Mutating a minibinder against a PHD-type domain-containing protein

The target is a PHD-type domain-containing protein from Carangaria.

Target sequence: MDKSTVDKCYICLSQFEQQTVGSLDNCQHVFCLECILQWSQTANTCPVDRITFACIHQRRCPGGDIQKKIEVRTPKKADDEEEARDAVICEECGRSDRRHRLLVCIHCDSGYHMDCLTPSLNTGPEGDWICPECAVTPHHTGKNV

Starting binder: NKSDLDLEILLQHIEKFIQEIEKAKSSGNEEEFREKSKIYLYILKVYVRAFIKKNGPNGELRKLFKKFKKFIQ

The predicted pose of the binder on its target:
């Protein structure tokens, strides 16, 4: 009888067996070592709770002792102002440039450049913006604090 | 080609995530459905961003990712 609630890697959804894993230095989440190493090339936040990490702790198996600590570079600090509003990409083009034209939905946090919308916008809304997907599907608003 | 392999892997990830969320939905556990939807959406956003940065935009990927986002609404 197999039971697997937290015994999976959330990145690949494979169950942990006798395999090398990586845990994070600022939270308790564990992932396949290869998965979290590849992930760290793109993001230095936990895939589950989004807490920033600086170090991956390599372990022989889930729950095992730390074999070594792998320092993760934090190379994305081009500007100081990135810290608060980093990580939003345009869902159409995949870029995070032209941030003054990037709209972020208050419901789902998806970003869209004004030029990437259909129809495109020349001027941004003055207040909160709701993306077309959230505006046309009122199943539930899902807004939580 | 390396980009074709990257695409296939990512498409398979999206399908696996849909299956997991579908299981939570059919079990009637609304809280688990919402929780997993949030986690999986974030993971996929990071993967899609990485794919596009490396390989450029891809219509198949965009279509499937949009379908995923609609499914978790």
């Amino acid at each position: 009888m197999d039971k697997s609630t937290v015994d999976k890697c959330y990145i690949c959804l494979s169950q942990f067996e006798q395999q090398t894993v990586g845990s994070l230095d600022n939270c308790q989440h564990v992932f396949c070592l290869e998965c979290i190493l590849q992930w760290s090339q793109t993001a230095n936040t936990c895939p589950v709770d989004r807490i920033t990490f600086a170090c991956i702790h390599q372990r022989r198996c889930p729950g095992g002792d730390i074999q070594k600590k792998i320092e993760v570079r934090t190379p994305k600090k081009a500007d100081d102002e990135e810290e608060a509003r980093d990580a939003v990409i345009c869902e159409e083009c995949g870029r995070s440039d032209r941030r003054h034209r990037l709209l972020v939905c208050i419901h789902c946090d998806s970003g869209y450049h004004m030029d990437c919308l259909t129809p495109s916008l020349n001027t941004g809304p003055e207040g909160d913006w709701i993306c077309p997907e959230c505006a046309v599907t009122p199943h539930h608003t899902g807004k939580n604090v | 080609n390396k980009s074709d392999l990257d695409l296939e892997i990512l498409l398979q990830h999206i399908e696996k995530f849909i299956q997991e969320i579908e299981k939570a939905k059919s079990s009637g556990n609304e809280e688990e459905f919402r929780e997993k939807s949030k986690i999986y959406l974030y993971i996929l956003k990071v993967y899609v961003r990485a794919f596009i940065k490396k390989n450029g935009p891809n219509g198949e990927l965009r279509k499937l990712f949009k379908k995923f986002k609609k499914f978790i609404q």

None of these binders has been made or assayed; all structures and effects on binding are predictions.

1. What do I39M, Y42E and I52L do to the binder's second helix? I39 touches target V48, I52 meets target G94, and Y42 lies against target W39, P47 and R50 while hydrogen-bonding to T45. The mutant ranks far worse, so the starting binder remains the template, the design being mutated until another outranks it. No reliable pose emerges; putting a charge where a ring packed may contribute.

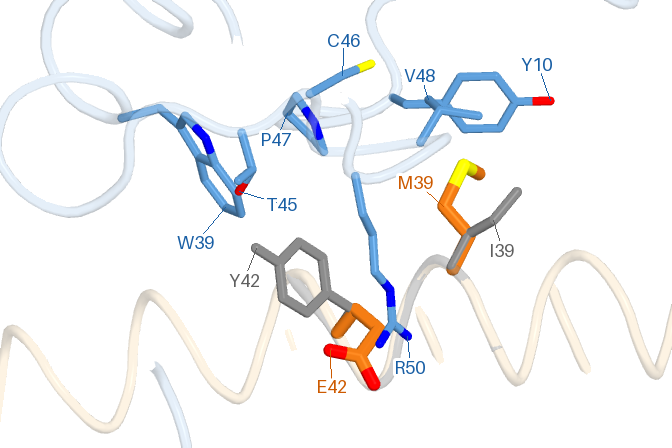
Y42E and I39M overlaid on the earlier pose, with old side chains gray, new ones orange and target residues, including W39, P47 and V48, blue. Dashes in these pictures mark polar contacts in a single prediction; the text follows the consensus of the predictions, so the two can differ.

2. How do Y42I and K66N fare? They replace that same ring and a helix 3 salt bridge to target E92. The pair is computed to be strongly unfavorable. The binder cannot be placed with confidence, and either loss could be responsible.

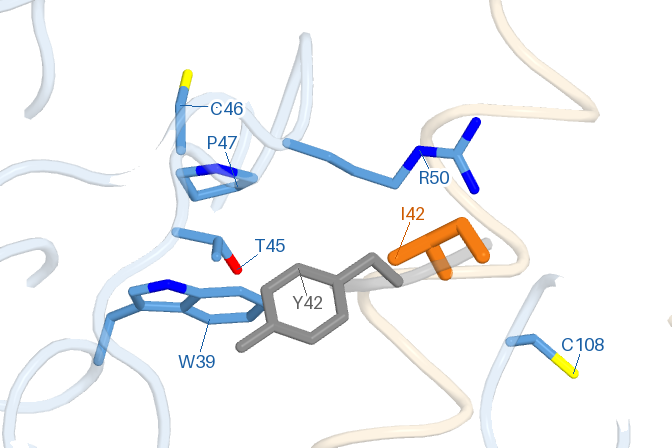
Y42I beside target W39, T45, P47 and R50.

3. What about F17N in helix 1 and Y47L in helix 2, where the rings touch target L13 and I11, respectively? The ranking is about level, and the template stays. In a shifted pose, N17 only grazes target L13 while L47 finds target W39, so neither ring seems indispensable.

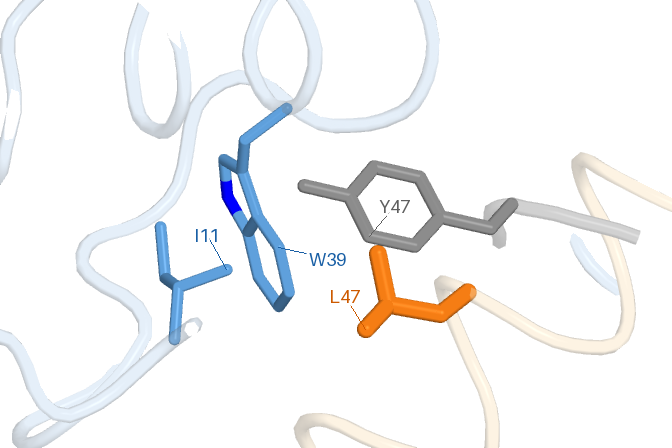
Y47L with target I11 and W39.

4. What follows from K16R, I43V and Q73L? K16 in helix 1 hydrogen-bonds to the backbone of target C12, I43 in helix 2 contacts target W39 and P47, and terminal Q73 hydrogen-bonds to target T137. This mutant ranks worse. The binder moves: R16 keeps its bond, V43 trades target P47 for I11, and L73 merely brushes target H107. Leucine's side chain cannot hydrogen-bond, which may matter.

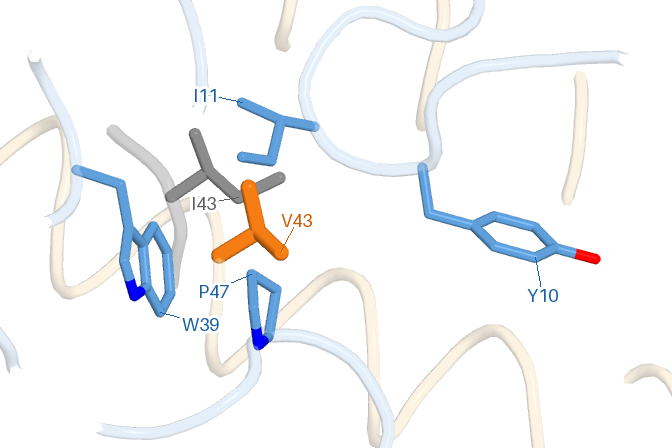
I43V among target Y10, I11, W39 and P47.

5. How do F17M and Y40V compare with the template? Both original rings touch target L13, and Y40, in helix 2, also meets target Y10. The change is computed to be unfavorable. M17 retains its contact as the pose moves, but V40 has no lasting partner, probably because valine is too short.

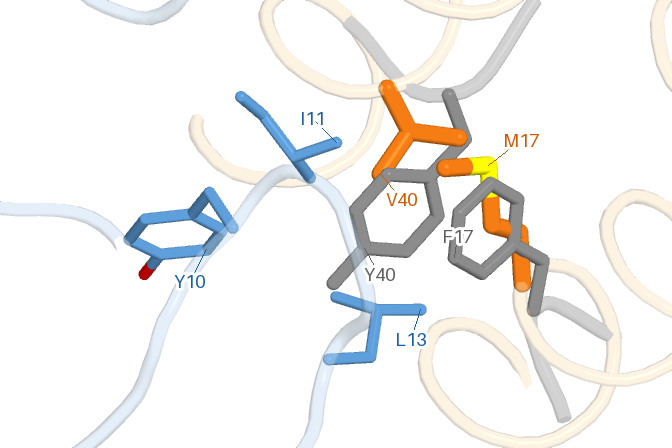
F17M and Y40V near target Y10, I11 and L13.

6. What happens with Y42F and Q73P, at residues that hydrogen-bond to target T45 and T137, respectively? Together they rank worse. F42 preserves the ring packing, but both bonds vanish, suggesting that at least one is useful.

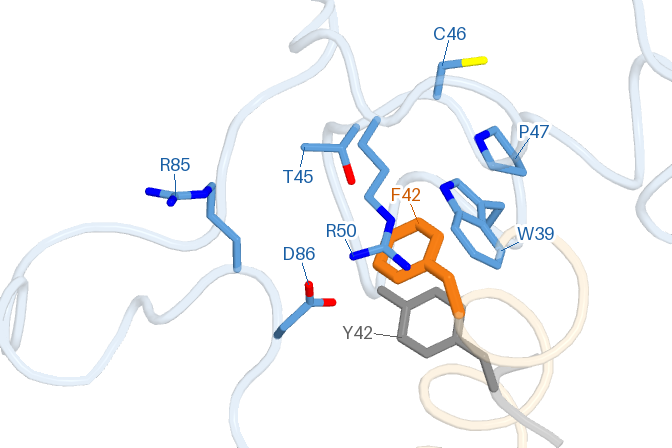
Y42F with target W39, T45, P47 and R50.

7. What comes of V46P, Y47F and K69R? In helix 2, V46 touches target W39 and T42, and Y47 touches target I11; in helix 3, K69 pairs with target E91. The trio ranks far worse. No dependable pose results, plausibly because proline disrupts the main contact helix.

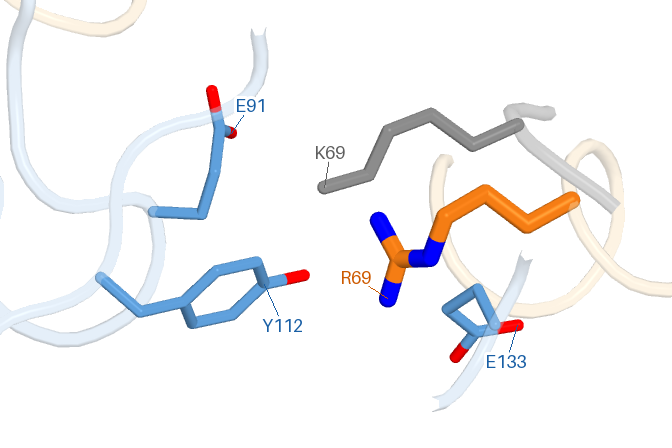
K69R overlaid on the earlier pose, near target E91, Y112 and E133.

8. How does the binder respond to I39E and I43V, where isoleucines cover target V48, W39 and P47? The combination is computed to be highly unfavorable. Its placement is uncertain, though glutamate would be expected to suit this nonpolar patch poorly.

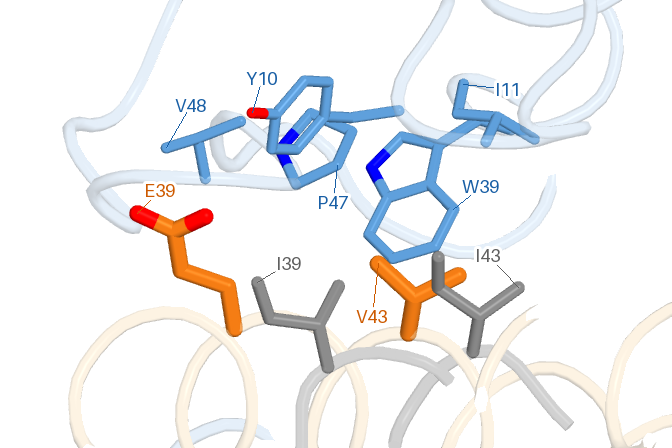
I43V and I39E beside target W39, P47 and V48.

9. What do F17L, R34N and I39T bring? F17 touches target L13 and I39 touches target V48, while R34 in helix 2 has no regular partner. The mutant ranks far worse. L17 keeps its contact, T39 only skims target P47 and V48, and the repositioned binder loses K16's backbone bond. A smaller, more polar residue at 39 may loosen the fit.

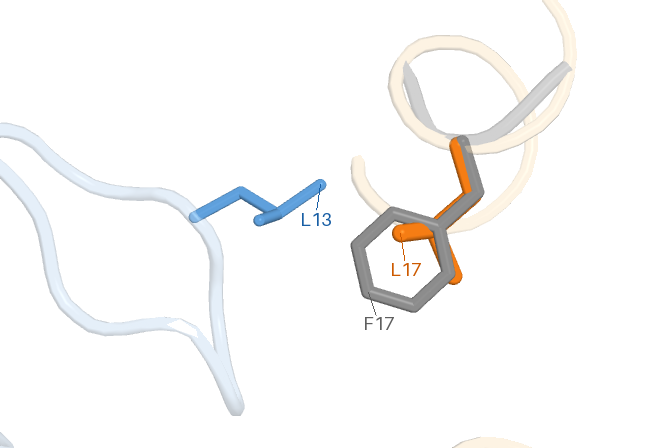
F17L by target L13, with the old binder overlaid on the new pose.

10. What if K16R and I43V, at the contacts with target C12, W39 and P47, come without Q73L? They are computed to be roughly neutral and are not kept. R16 bonds to the backbone of target L13, and V43 still touches target W39. The comparison points to Q73L as the liability in mutant 4.

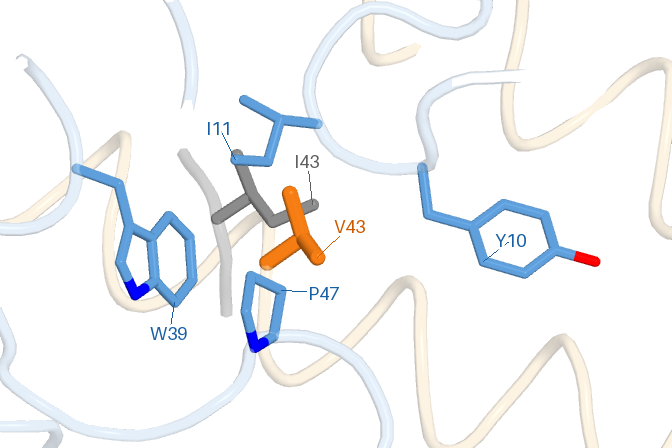
I43V with target Y10, I11, W39 and P47.

11. What is the effect of K2P in the opening loop and K53R in helix 2, where neither lysine has a steady contact? The mutant ranks better and becomes the template. P2 remains unengaged, but in a shifted pose R53 forms a salt bridge with target D79 and touches G94, despite the like charge of target R95 nearby. Arginine's reach may explain the gain, although proline could also stiffen the loop.

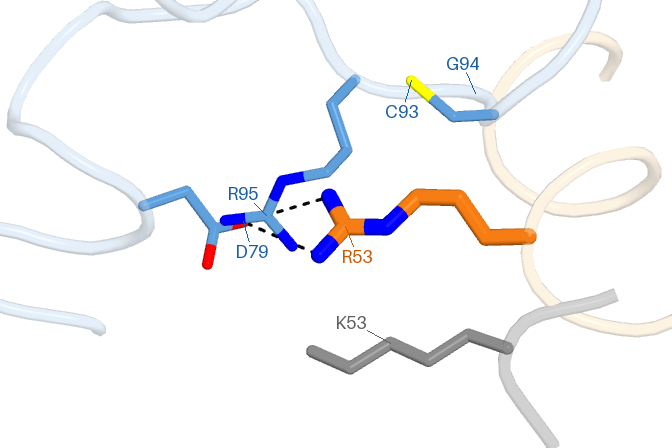
K53R near target D79, G94 and R95.

12. Where do F17L and P57N lead? F17 rests on target L13, and loop residue P57 hardly reaches target E91 and E92. The result is computed to be unfavorable. L17 holds its contact and N57 gains target I89, but binder R49 and I52 lose packing as the pose changes, perhaps outweighing that gain.

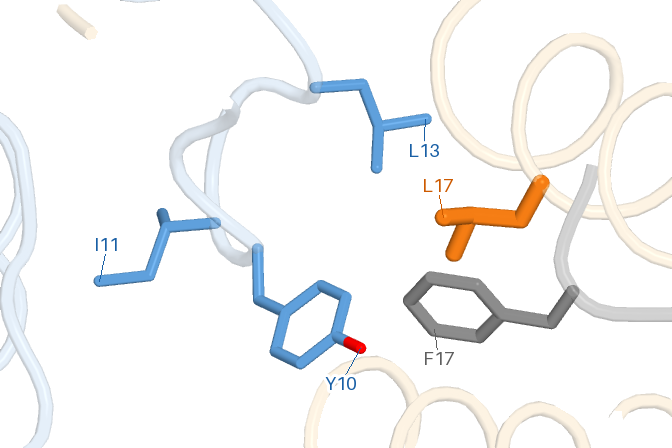
F17L beside target Y10, I11 and L13.

13. What about Y40G and Y42W, at the tyrosines facing target Y10 and L13, and target W39, T45, P47, R50 and R85, respectively? This pair ranks far worse. G40 makes no stable contact, and W42 keeps most of the packing but lacks the bond to target T45. Glycine may also weaken the helix.

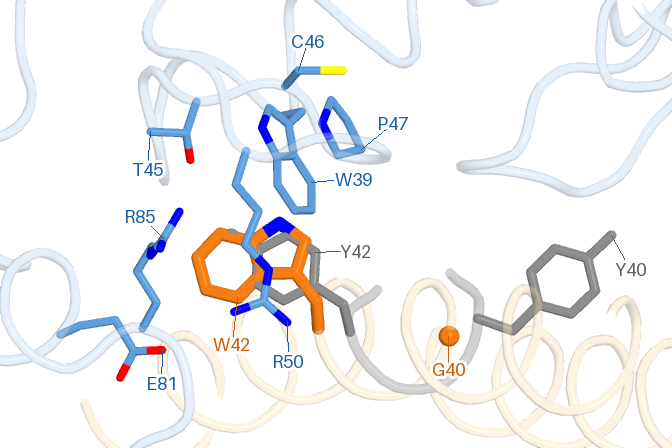
Y42W and Y40G with target W39, T45, P47 and R50.

14. How do I39F, I43F and I52A perform? I39 touches target Y10 and V48, I43 target W39 and P47, and I52 target E91, C93 and G94. They are computed to be very unfavorable together. No trustworthy pose appears; the two rings may crowd the interface, while alanine offers little packing.

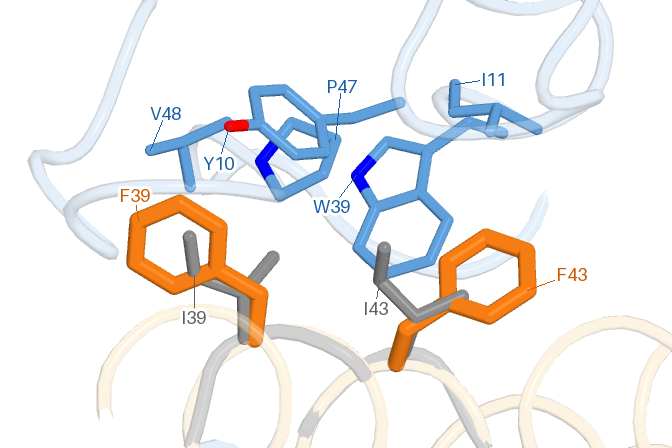
I39F and I43F overlaid on the earlier pose, by target Y10, W39, P47 and V48.

15. What results from E20N, I39L and K69H? E20 in helix 1 pairs with target K8 and touches L13, I39 meets target Y10 and V48, and K69 pairs with target E91. The mutant ranks far worse. Although the binder shifts, N20 and L39 keep their packing partners, and H69 bonds to the backbone of target E133. Losing two salt bridges is a plausible cause.

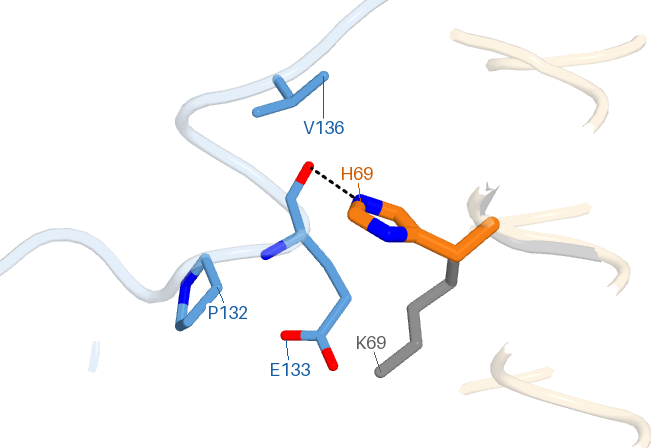
K69H near target P132, E133 and V136, with the old binder overlaid on the new pose.

16. What do H13Y and E20Y do in helix 1? H13 just grazes target I11, while E20 contacts target K8 and L13. The pair is computed to be favorable and joins the template. Y13 lies against target I11 and C12, Y20 rests on target L13, and binder K16 regains its backbone bond. Added packing apparently outweighs the lost salt bridge.

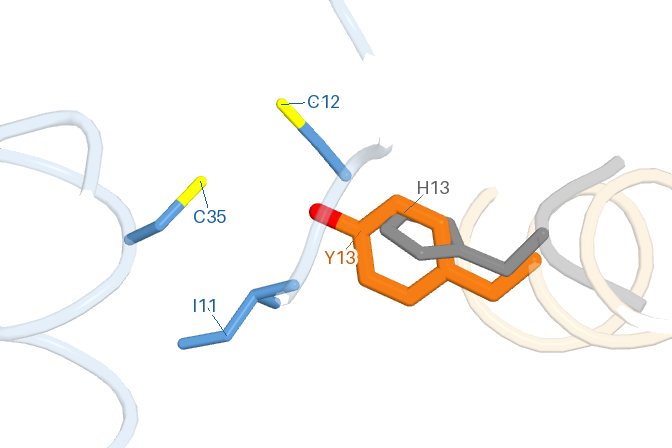
H13Y with target I11, C12 and C35.

17. How do L5I, F17Y and I52Y fare? Loop residue L5 brushes target Q38, F17 touches target I11 and L13, and I52 meets target E91, C93 and G94. The mutant ranks better, and all three are kept. I5 settles against target Q38, Y17 adds a hydrogen bond to the backbone of target I11, and Y52 covers target I89 and G94. The pose shifts, pairing binder K45 with target E91. The new polar contacts may help, but no mutation can be credited alone.

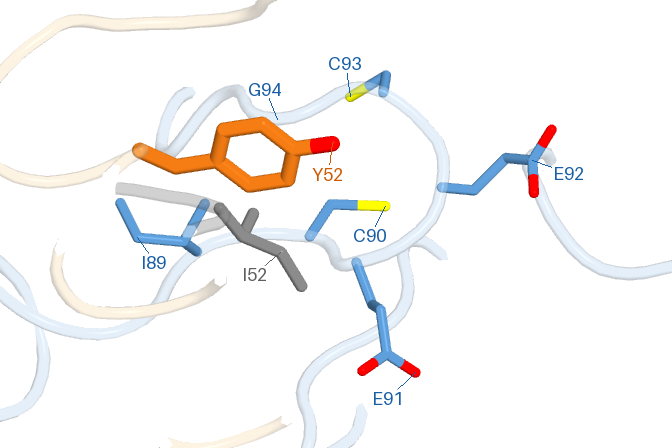
I52Y beside target I89, E91 and G94.

Mutant 17 is the best overall and ranks far better than the start, with a confidently predicted interface. It carries K2P, L5I, H13Y, F17Y, E20Y, I52Y and K53R.

Final binder: NPSDIDLEILLQYIEKYIQYIEKAKSSGNEEEFREKSKIYLYILKVYVRAFYRKNGPNGELRKLFKKFKKFIQ

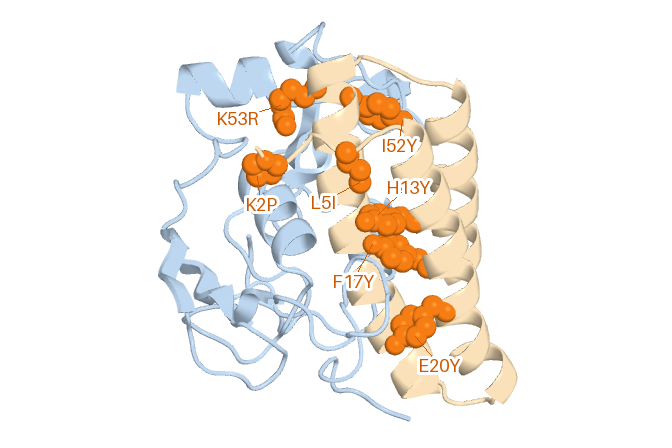
The final complex, with the target pale blue, the binder pale orange and side chains that differ from the start as orange spheres.

The predictions favor a nonpolar core on binder helix 2: isoleucine at 39 against target V48, a compact branched residue at 43 against target W39, and tyrosines at 40 and 42 that both pack and hydrogen-bond. On helix 1, they favor tyrosines at 13, 17 and 20 over target I11 to L13. Binder Y52 and R53 suit the surface around target I89, while positive side chains at 45, 62, 66 and 69 complement target E91, E92 and E133.

Since the mutations come in groups, individual preferences remain inferences. The predictions argue against polar residues at 39, rings at 39 and 43 together, replacing Y40 or Y42, proline or glycine within helix 2, removing the charges at 66 and 69, and a nonpolar residue at 73.